# Mutating a minibinder against uracil-DNA glycosylase

The target is uracil-DNA glycosylase: MSCKWYNLCPLRRYERQGRISGFWADNYCKAAENWKNCKRFQQSQNGVYHPDNMMPDGTIDESLDN

The starting binder is: SSILDVTPEEAISFFEIVKSDGKSPLELAKEAQGQFRYISPEKLARIAEDVAKGSKTKEEAAKEFLDEYYAEMAKALQG

A model of the two together, with the target as the first chain:
């Protein structure tokens, strides 16, 4: 089981562009034991804004357009 | 930029979630708010209600969503 937002998440677009690796998808988004720990997922569930360039661990990748 | 684009597949995926998740269309639209910059949660929820009721397919709703989304994006970029 993986994050329900997987196909919609801005991280997929950055991956397709070659801007980030598959690290986040493999360790958070698609990880059955870890997808619920994604800060993007948690904040979305609570209606909390987060920028497109925030990674699942909560860090902001300033090299990515937002 | 390309980060602002929404593909038909992404739009359909949202409406798949509407059919399977169990939360109301408005709750789901608010959760997805940050992922769809150029449509309000209220408008997205109105489209999603037709999917939840079964009066529209995911594909019909996705087309309506995309039409609204890109119309709003065009307006925003003119200003």
């Amino acid at each position: 089981m993986s994050c329900k937002w997987y196909n919609l998440c801005p991280l997929r677009r950055y991956e397709r562009q070659g801007r980030i690796s598959g690290f986040w998808a493999d360790n958070y988004c698609k990880a059955a034991e870890n997808w619920k720990n994604c800060k993007r997922f948690q904040q979305s569930q609570n209606g909390v804004y987060h920028p497109d360039n925030m990674m699942p661990d909560g860090t902001i990748d300033e090299s990515l357009d937002n | 930029s390309s980060i602002l684009d929404v593909t038909p597949e992404e739009a359909i995926s949202f409406f798949e979630i509407v059919k399977s998740d169990g939360k109301s269309p408005l709750e789901l639209a608010k959760e997805a708010q940050g992922q769809f910059r150029y449509i309000s949660p209220e408008k997205l929820a109105r489209i999603a209600e037709d999917v939840a009721k079964g009066s529209k397919t995911k594909e019909e709703a996705a087309k309506e969503f995309l039409d609204e989304y890109y119309a709003e994006m065009a307006k925003a970029l003119q200003g």

All structures and mutation effects here are inferred from computer predictions, not measured.

## 1. I3R, L4N and D5N

In the binder's opening loop, Ile3 rests against target Pro10, Arg13 and Tyr14. Leu4 grazes that arginine, and Asp5 shares a backbone hydrogen bond with it. Does binding rise after I3R, L4N and D5N?

Result: Yes, predicted binding rises greatly, and this mutant becomes the parent sequence, the base for further mutations. The binder shifts, and Arg3 only brushes target Asn66. Binder Asn4 hydrogen-bonds to target Tyr49 and Asp52, while Asn5 keeps the backbone bond. The new polar contacts may help, but no single mutation can take the credit.

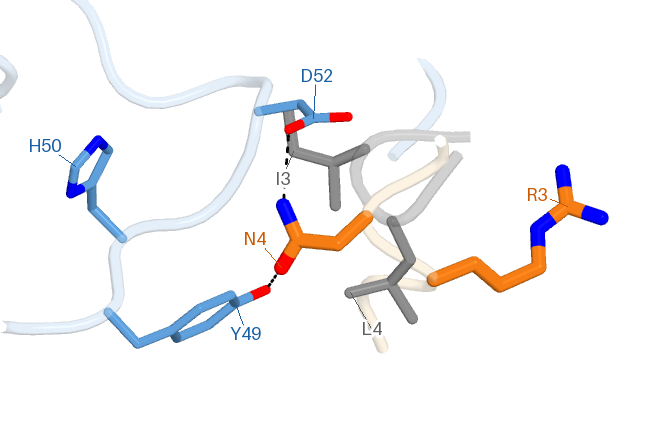
I3R and L4N, with the old binder overlaid on the new pose: old side chains gray, new ones orange, and target Tyr49, His50 and Asp52 blue. In every panel, a dashed line is a polar contact in that particular model; the description keeps to bonds found in a majority of the models.

## 2. L28W, K30S and G34V

In the binder's second helix, Leu28 contacts target Trp5, Lys30 skims Ser44 and Gly47, and Gly34 hydrogen-bonds to His50, backbone to backbone. Do L28W, K30S and G34V give the target a stronger partner?

Result: No, the predicted partner is far weaker. It has no reliable placement, so contacts cannot identify the cause.

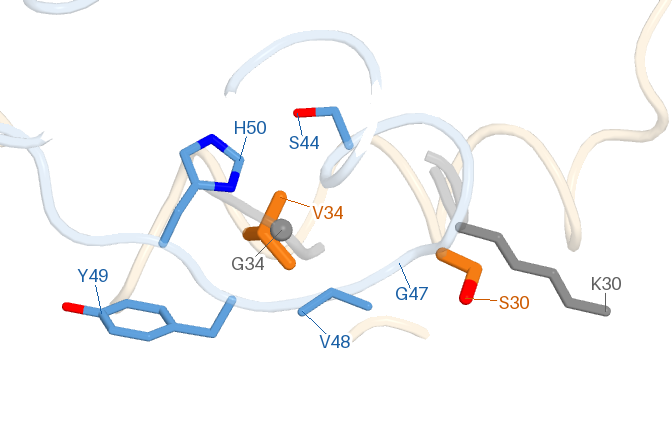
G34V and K30S with target Ser44, Gly47 and His50.

## 3. E10D

Glu10, in the binder's first helix, touches target Leu8 and forms a salt bridge with Arg13. Does E10D damage binding?

Result: It does; predicted binding suffers badly. Asp10 still touches target Leu8 but loses the bridge. Aspartate carries the same charge on a side chain one carbon shorter, so reach probably matters.

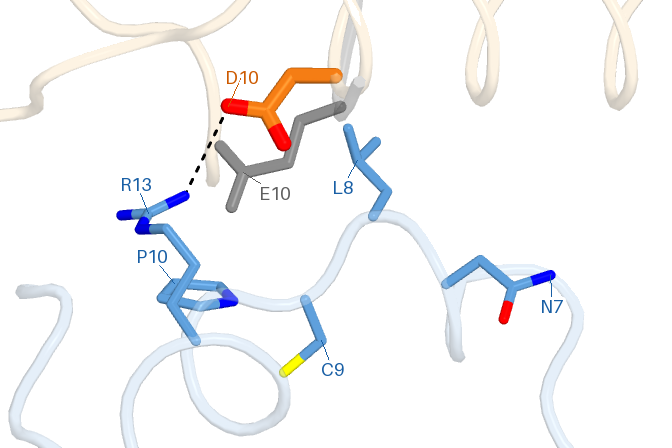
E10D with target Leu8 and Arg13.

## 4. F36M

Binder Phe36, in the loop after the second helix, grazes target Leu8. Does binding rise after F36M?

Result: No, predicted binding stays about flat, and the parent sequence stands. Met36 settles against target Leu8, but other contacts go, including binder Leu28 with target Trp5. Gains and losses may cancel.

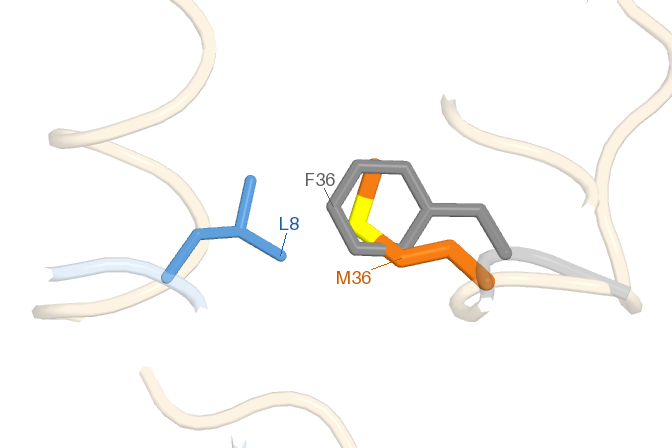
F36M with target Leu8.

## 5. T7D

Binder Thr7, in the opening loop, lightly touches target Arg13. Does T7D make a stronger partner?

Result: No, the predicted partner is about equivalent, and Thr7 stays. Asp7 forms salt bridges with target Arg13 and Arg16. Perhaps these only repay the cost of drawing charged groups away from water.

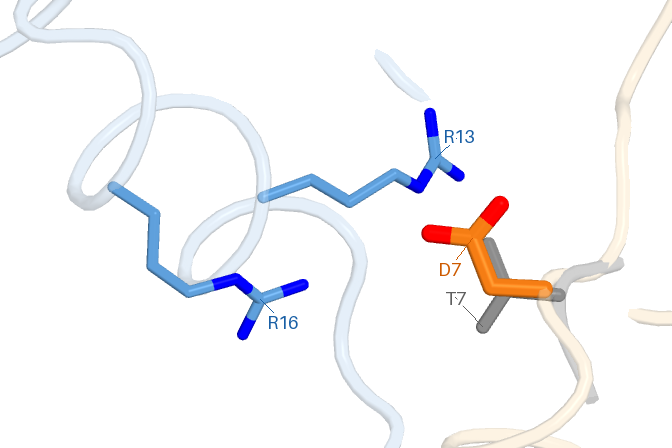
T7D with target Arg13 and Arg16.

## 6. E10L

Binder Glu10 lies against target Leu8 while pairing with Arg13. Does the hydrophobic replacement E10L damage binding?

Result: It does; modelled binding suffers greatly. Leu10 keeps the Leu8 contact but cannot form a salt bridge. The binder shifts, and its Asn4 leaves target Tyr49. Hydrophobic contact alone seems insufficient here.

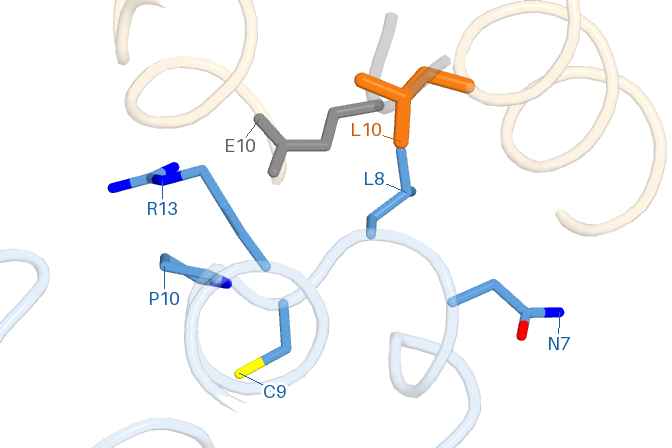
E10L with target Leu8 and Arg13.

## 7. E10D and G34F

Binder Glu10 pairs with target Arg13, and Gly34 bonds to the backbone of target His50. Does binding rise after E10D and G34F?

Result: No, predicted binding falls. Both links disappear, and the shifted binder lays Phe34 on target Trp5, Leu8 and Pro10. The fall is smaller than with E10D alone, possibly because this arrangement depends less on the salt bridge.

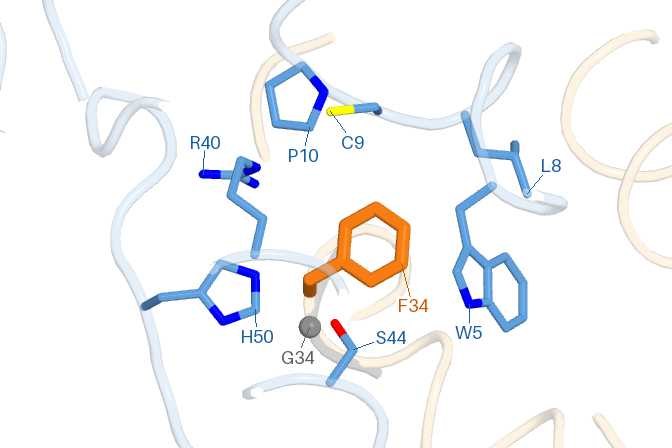
G34F with target Trp5, Leu8 and Pro10, the old binder overlaid on the new pose.

## 8. E31K

Glu31, in the binder's second helix, forms a salt bridge with target Lys4 and touches Trp5 and Gln45. Does E31K give the target a stronger partner?

Result: No, a far weaker one is predicted. Lys31 still touches target Trp5 and Gln45, but cannot pair with the equally positive Lys4. The lost bridge is the likely cause.

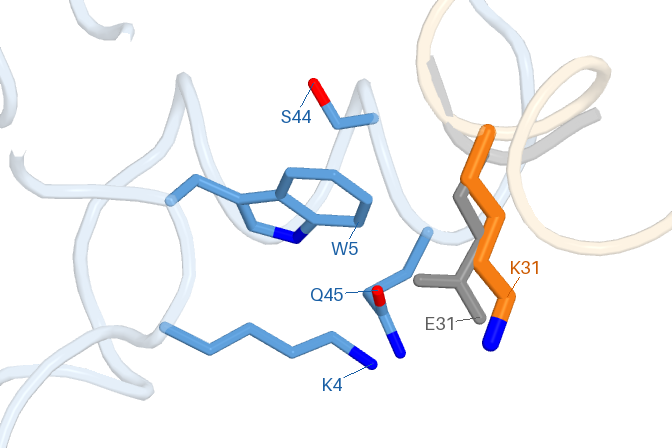
E31K with target Lys4, Trp5 and Gln45.

## 9. I17D, G34H and Q35S

Binder Ile17, in the first helix, contacts target Lys4 and Trp5. Binder Gly34 and Gln35 hydrogen-bond to the target backbone at His50 and Leu8, respectively. Do I17D, G34H and Q35S damage binding?

Result: They do; predicted binding suffers severely, and no dependable arrangement emerges. Lost hydrophobic contact, crowding and shortened reach could each contribute.

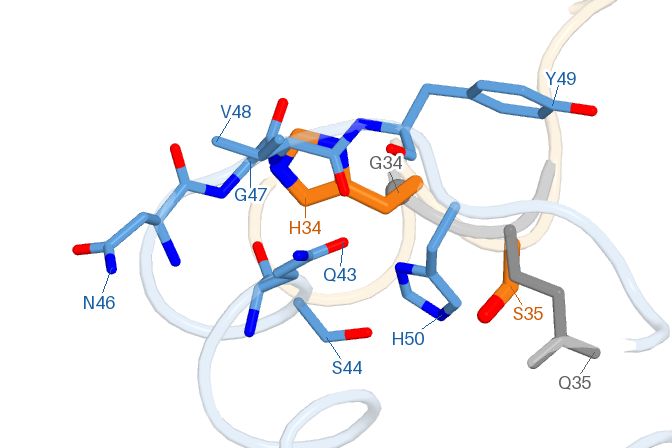
Q35S and G34H overlaid on the parent's pose, with target Ser44, Tyr49 and His50.

## 10. E31R

Binder Glu31 offers target Lys4 a negative charge. Does binding rise after E31R?

Result: No, computed binding falls steeply. The binder cannot be placed with confidence, but the parallel with E31K suggests that losing the charge pair is again responsible.

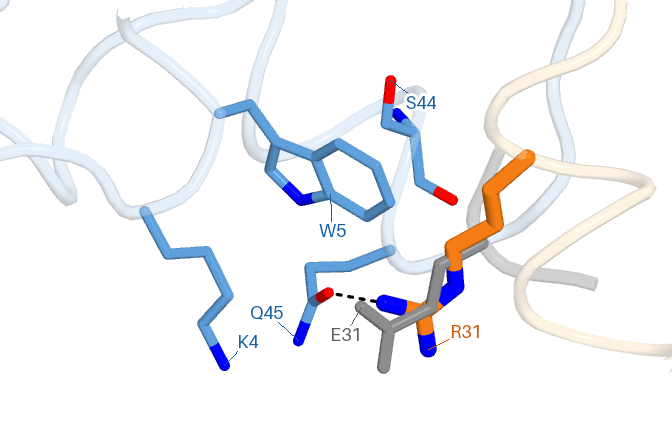
E31R with target Lys4, Trp5 and Gln45.

## 11. G34F

Binder Gly34 sits backbone to backbone with target His50. Does G34F alone make a stronger partner?

Result: No, the predicted partner is weaker. Phe34 contacts target Trp5, Leu8, Pro10 and His50, but the backbone bond is lost and the binder shifts, parting its Asn4 from target Tyr49. Glycine, having no side chain, probably permits a close approach that larger residues obstruct.

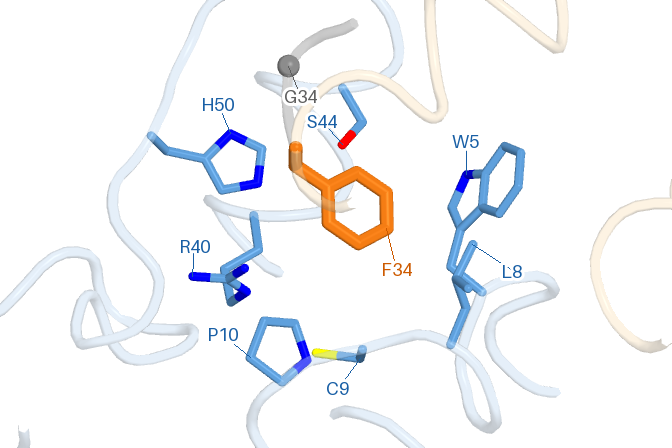
G34F with target Trp5, Leu8, Pro10 and His50.

## 12. E31D

Binder Glu31 lies along target Trp5 and reaches Lys4. Does E31D, which preserves the charge, damage binding?

Result: It does; predicted binding suffers heavily. Asp31 touches target Trp5 and Gln45 but makes no bridge to Lys4. As at binder position 10, the shorter acid apparently cannot reach its partner.

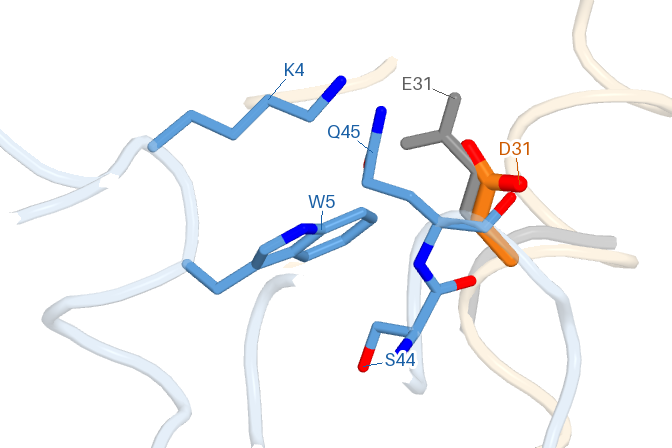
E31D with target Lys4, Trp5 and Gln45.

## 13. E10Y and E31W

Binder Glu10 and Glu31 pair with target Arg13 and Lys4, respectively. Does binding rise after E10Y and E31W?

Result: No, predicted binding falls sharply, leaving no trustworthy model of the complex. Neutral aromatic rings cannot supply either salt bridge, which plausibly explains the loss.

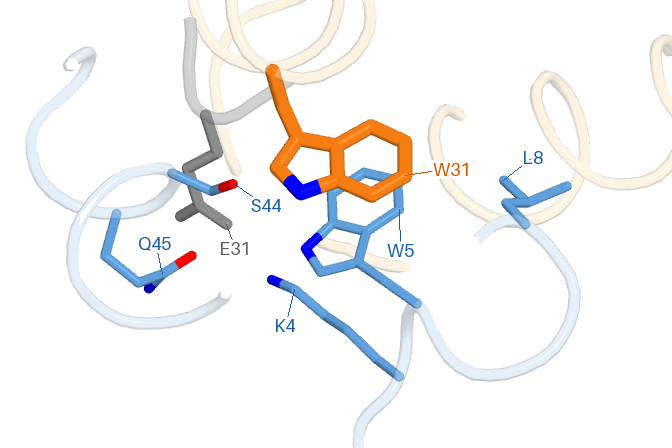
E31W with target Lys4, Trp5 and Leu8.

## 14. E10K

Binder Glu10 complements the positive charge of target Arg13. Does E10K give the target a stronger partner?

Result: No, the modelled partner is much weaker. Lys10 keeps only target Leu8, and the binder shifts. Like aspartate and leucine, lysine loses the bridge, which suggests a shared cause.

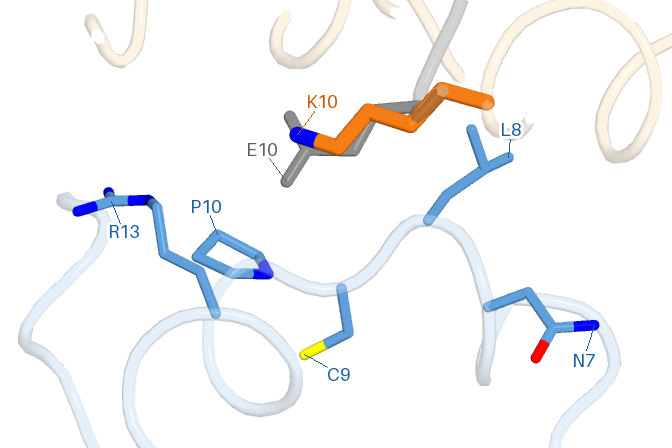
E10K with target Leu8 and Arg13.

## 15. S13L, G34Y and R37M

Binder Ser13, in the first helix, touches target Asn7. Binder Gly34 bonds to target His50, and loop residue Arg37 hydrogen-bonds to target Tyr49. Do S13L, G34Y and R37M damage binding?

Result: They do; predicted binding suffers. Leu13 adds contact with target Leu8, Tyr34 trades the backbone bond for contact with target Val48 and Tyr49, and Met37 finds no lasting partner. The lost hydrogen bonds may outweigh the added packing.

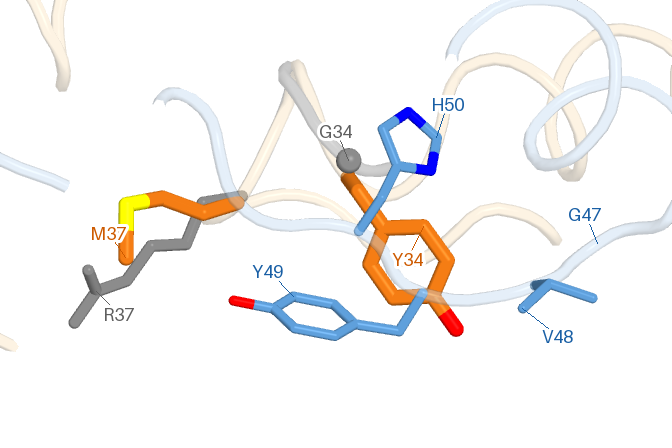
G34Y and R37M with target Val48, Tyr49 and His50, the old binder overlaid on the new pose.

## 16. L28E, E31D and R37W

Binder Leu28, Glu31 and Arg37 engage target Trp5, Lys4 and Tyr49, respectively. Does binding rise after L28E, E31D and R37W?

Result: No, predicted binding falls greatly, and the binder's placement is uncertain. E31D is very costly alone and may be enough to explain this.

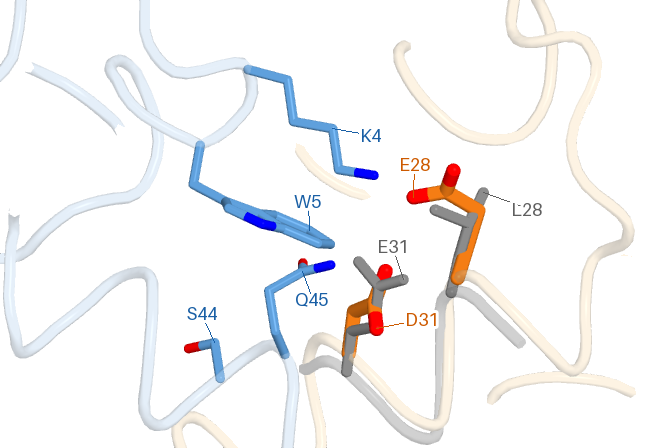
E31D and L28E overlaid on the parent's pose, with target Lys4 and Trp5.

## 17. N4L, N5D and G34F

Binder Asn4 hydrogen-bonds to target Tyr49 and Asp52, Asn5 to target Arg13, and Gly34 to target His50. Do N4L, N5D and G34F make a stronger partner?

Result: No, a far weaker one is predicted. Leu4 makes no stable contact, Asp5 only grazes target Arg13, and Phe34 leans on target Ser44 and His50 without the backbone bond. The loss exceeds that of G34F alone, suggesting that one or both asparagines matter.

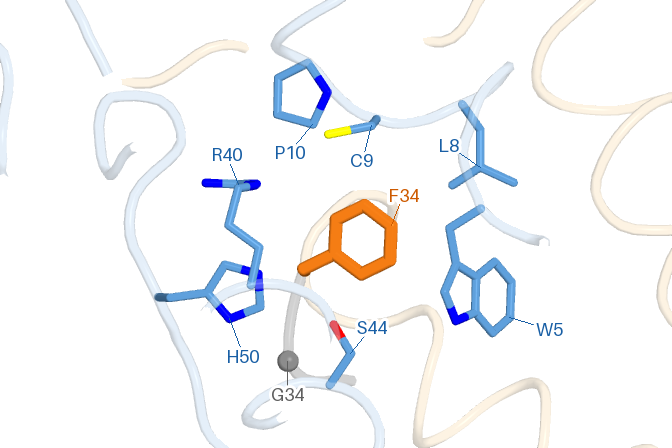
G34F with target Ser44 and His50.

## 18. K30R and D67K

Binder Lys30 skims target Ser44 and Gly47, while Asp67, in the binder's fourth helix, has no consistent target contact. Do K30R and D67K damage binding?

Result: They don't; predicted binding improves, and this mutant becomes the parent sequence. Arg30 skims the same residues and Lys67 remains unengaged, so the contacts neither explain the gain nor show which mutation supplies it.

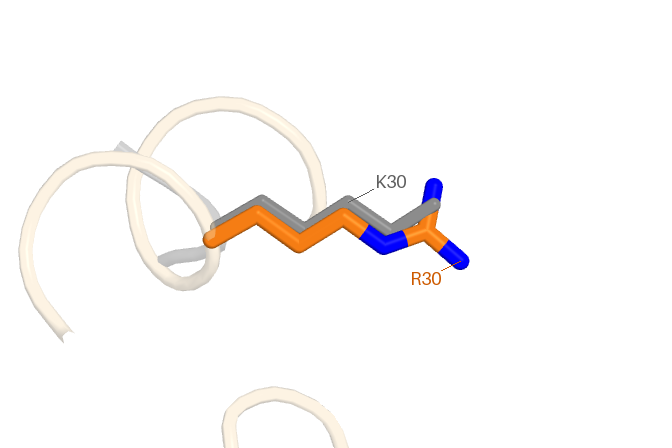
K30R, with no target residue near enough to draw.

## 19. R3I

Binder Arg3 now shares a backbone hydrogen bond with target Asn66. Does binding rise after R3I, which restores the starting residue?

Result: Yes, predicted binding rises, and the mutation is kept. Ile3 bonds backbone to backbone with target Asp52 and nestles against Asp52, Asn53, Asp65 and Asn66. Binder Asn4 and Asn5 gain hydrogen bonds to target His50 and Asp52, respectively. Isoleucine probably seats the loop better, so the first mutant may have improved despite I3R.

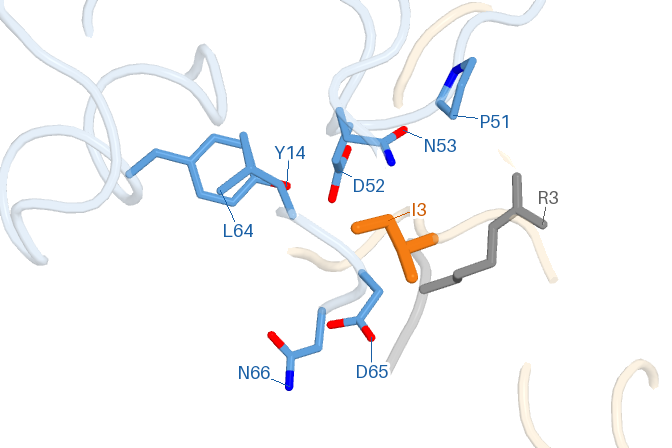
R3I with target Asp52, Asn53, Asp65 and Asn66.

## What this target wants from a binder

Mutant 19 is the best design, carrying L4N, D5N, K30R and D67K, and is predicted to bind far better than the starting binder.

Its sequence is: SSINNVTPEEAISFFEIVKSDGKSPLELAREAQGQFRYISPEKLARIAEDVAKGSKTKEEAAKEFLKEYYAEMAKALQG

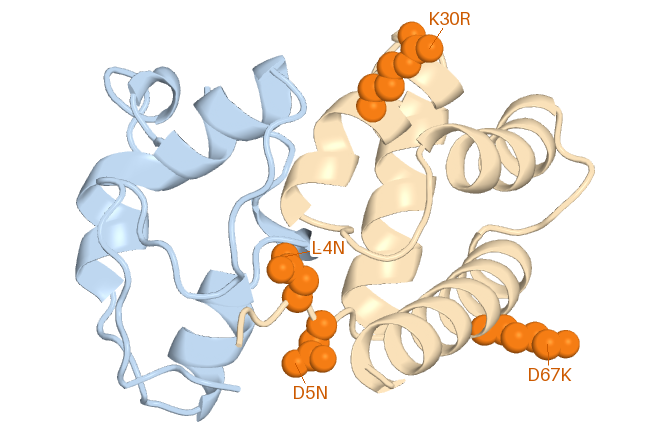
The final complex, with the target pale blue, the binder pale orange and side chains that differ from the start as orange spheres.

The predictions favor glutamate at binder positions 10 and 31, with the charge and length to pair with target Arg13 and Lys4. They favor glycine at 34, against the backbone of target His50. In the opening loop they favor Ile3, Asn4 and Asn5, which pack and hydrogen-bond around target Tyr49 and Asp52. Binder Arg30 and Lys67 are favored as a pair, for unclear reasons.

The best model also keeps hydrophobic Phe14, Ile17 and Leu28 on target Trp5, and polar Gln35 and Arg37 bonded to target Leu8 and Tyr49, though no mutant tests these positions singly.

The predictions argue against shortening, neutralizing or reversing the charge of either glutamate, and against bulk at position 34. Extra contacts, such as those from binder Asp7 or Met36, need not improve predicted binding, so each deserves weighing against whatever it displaces.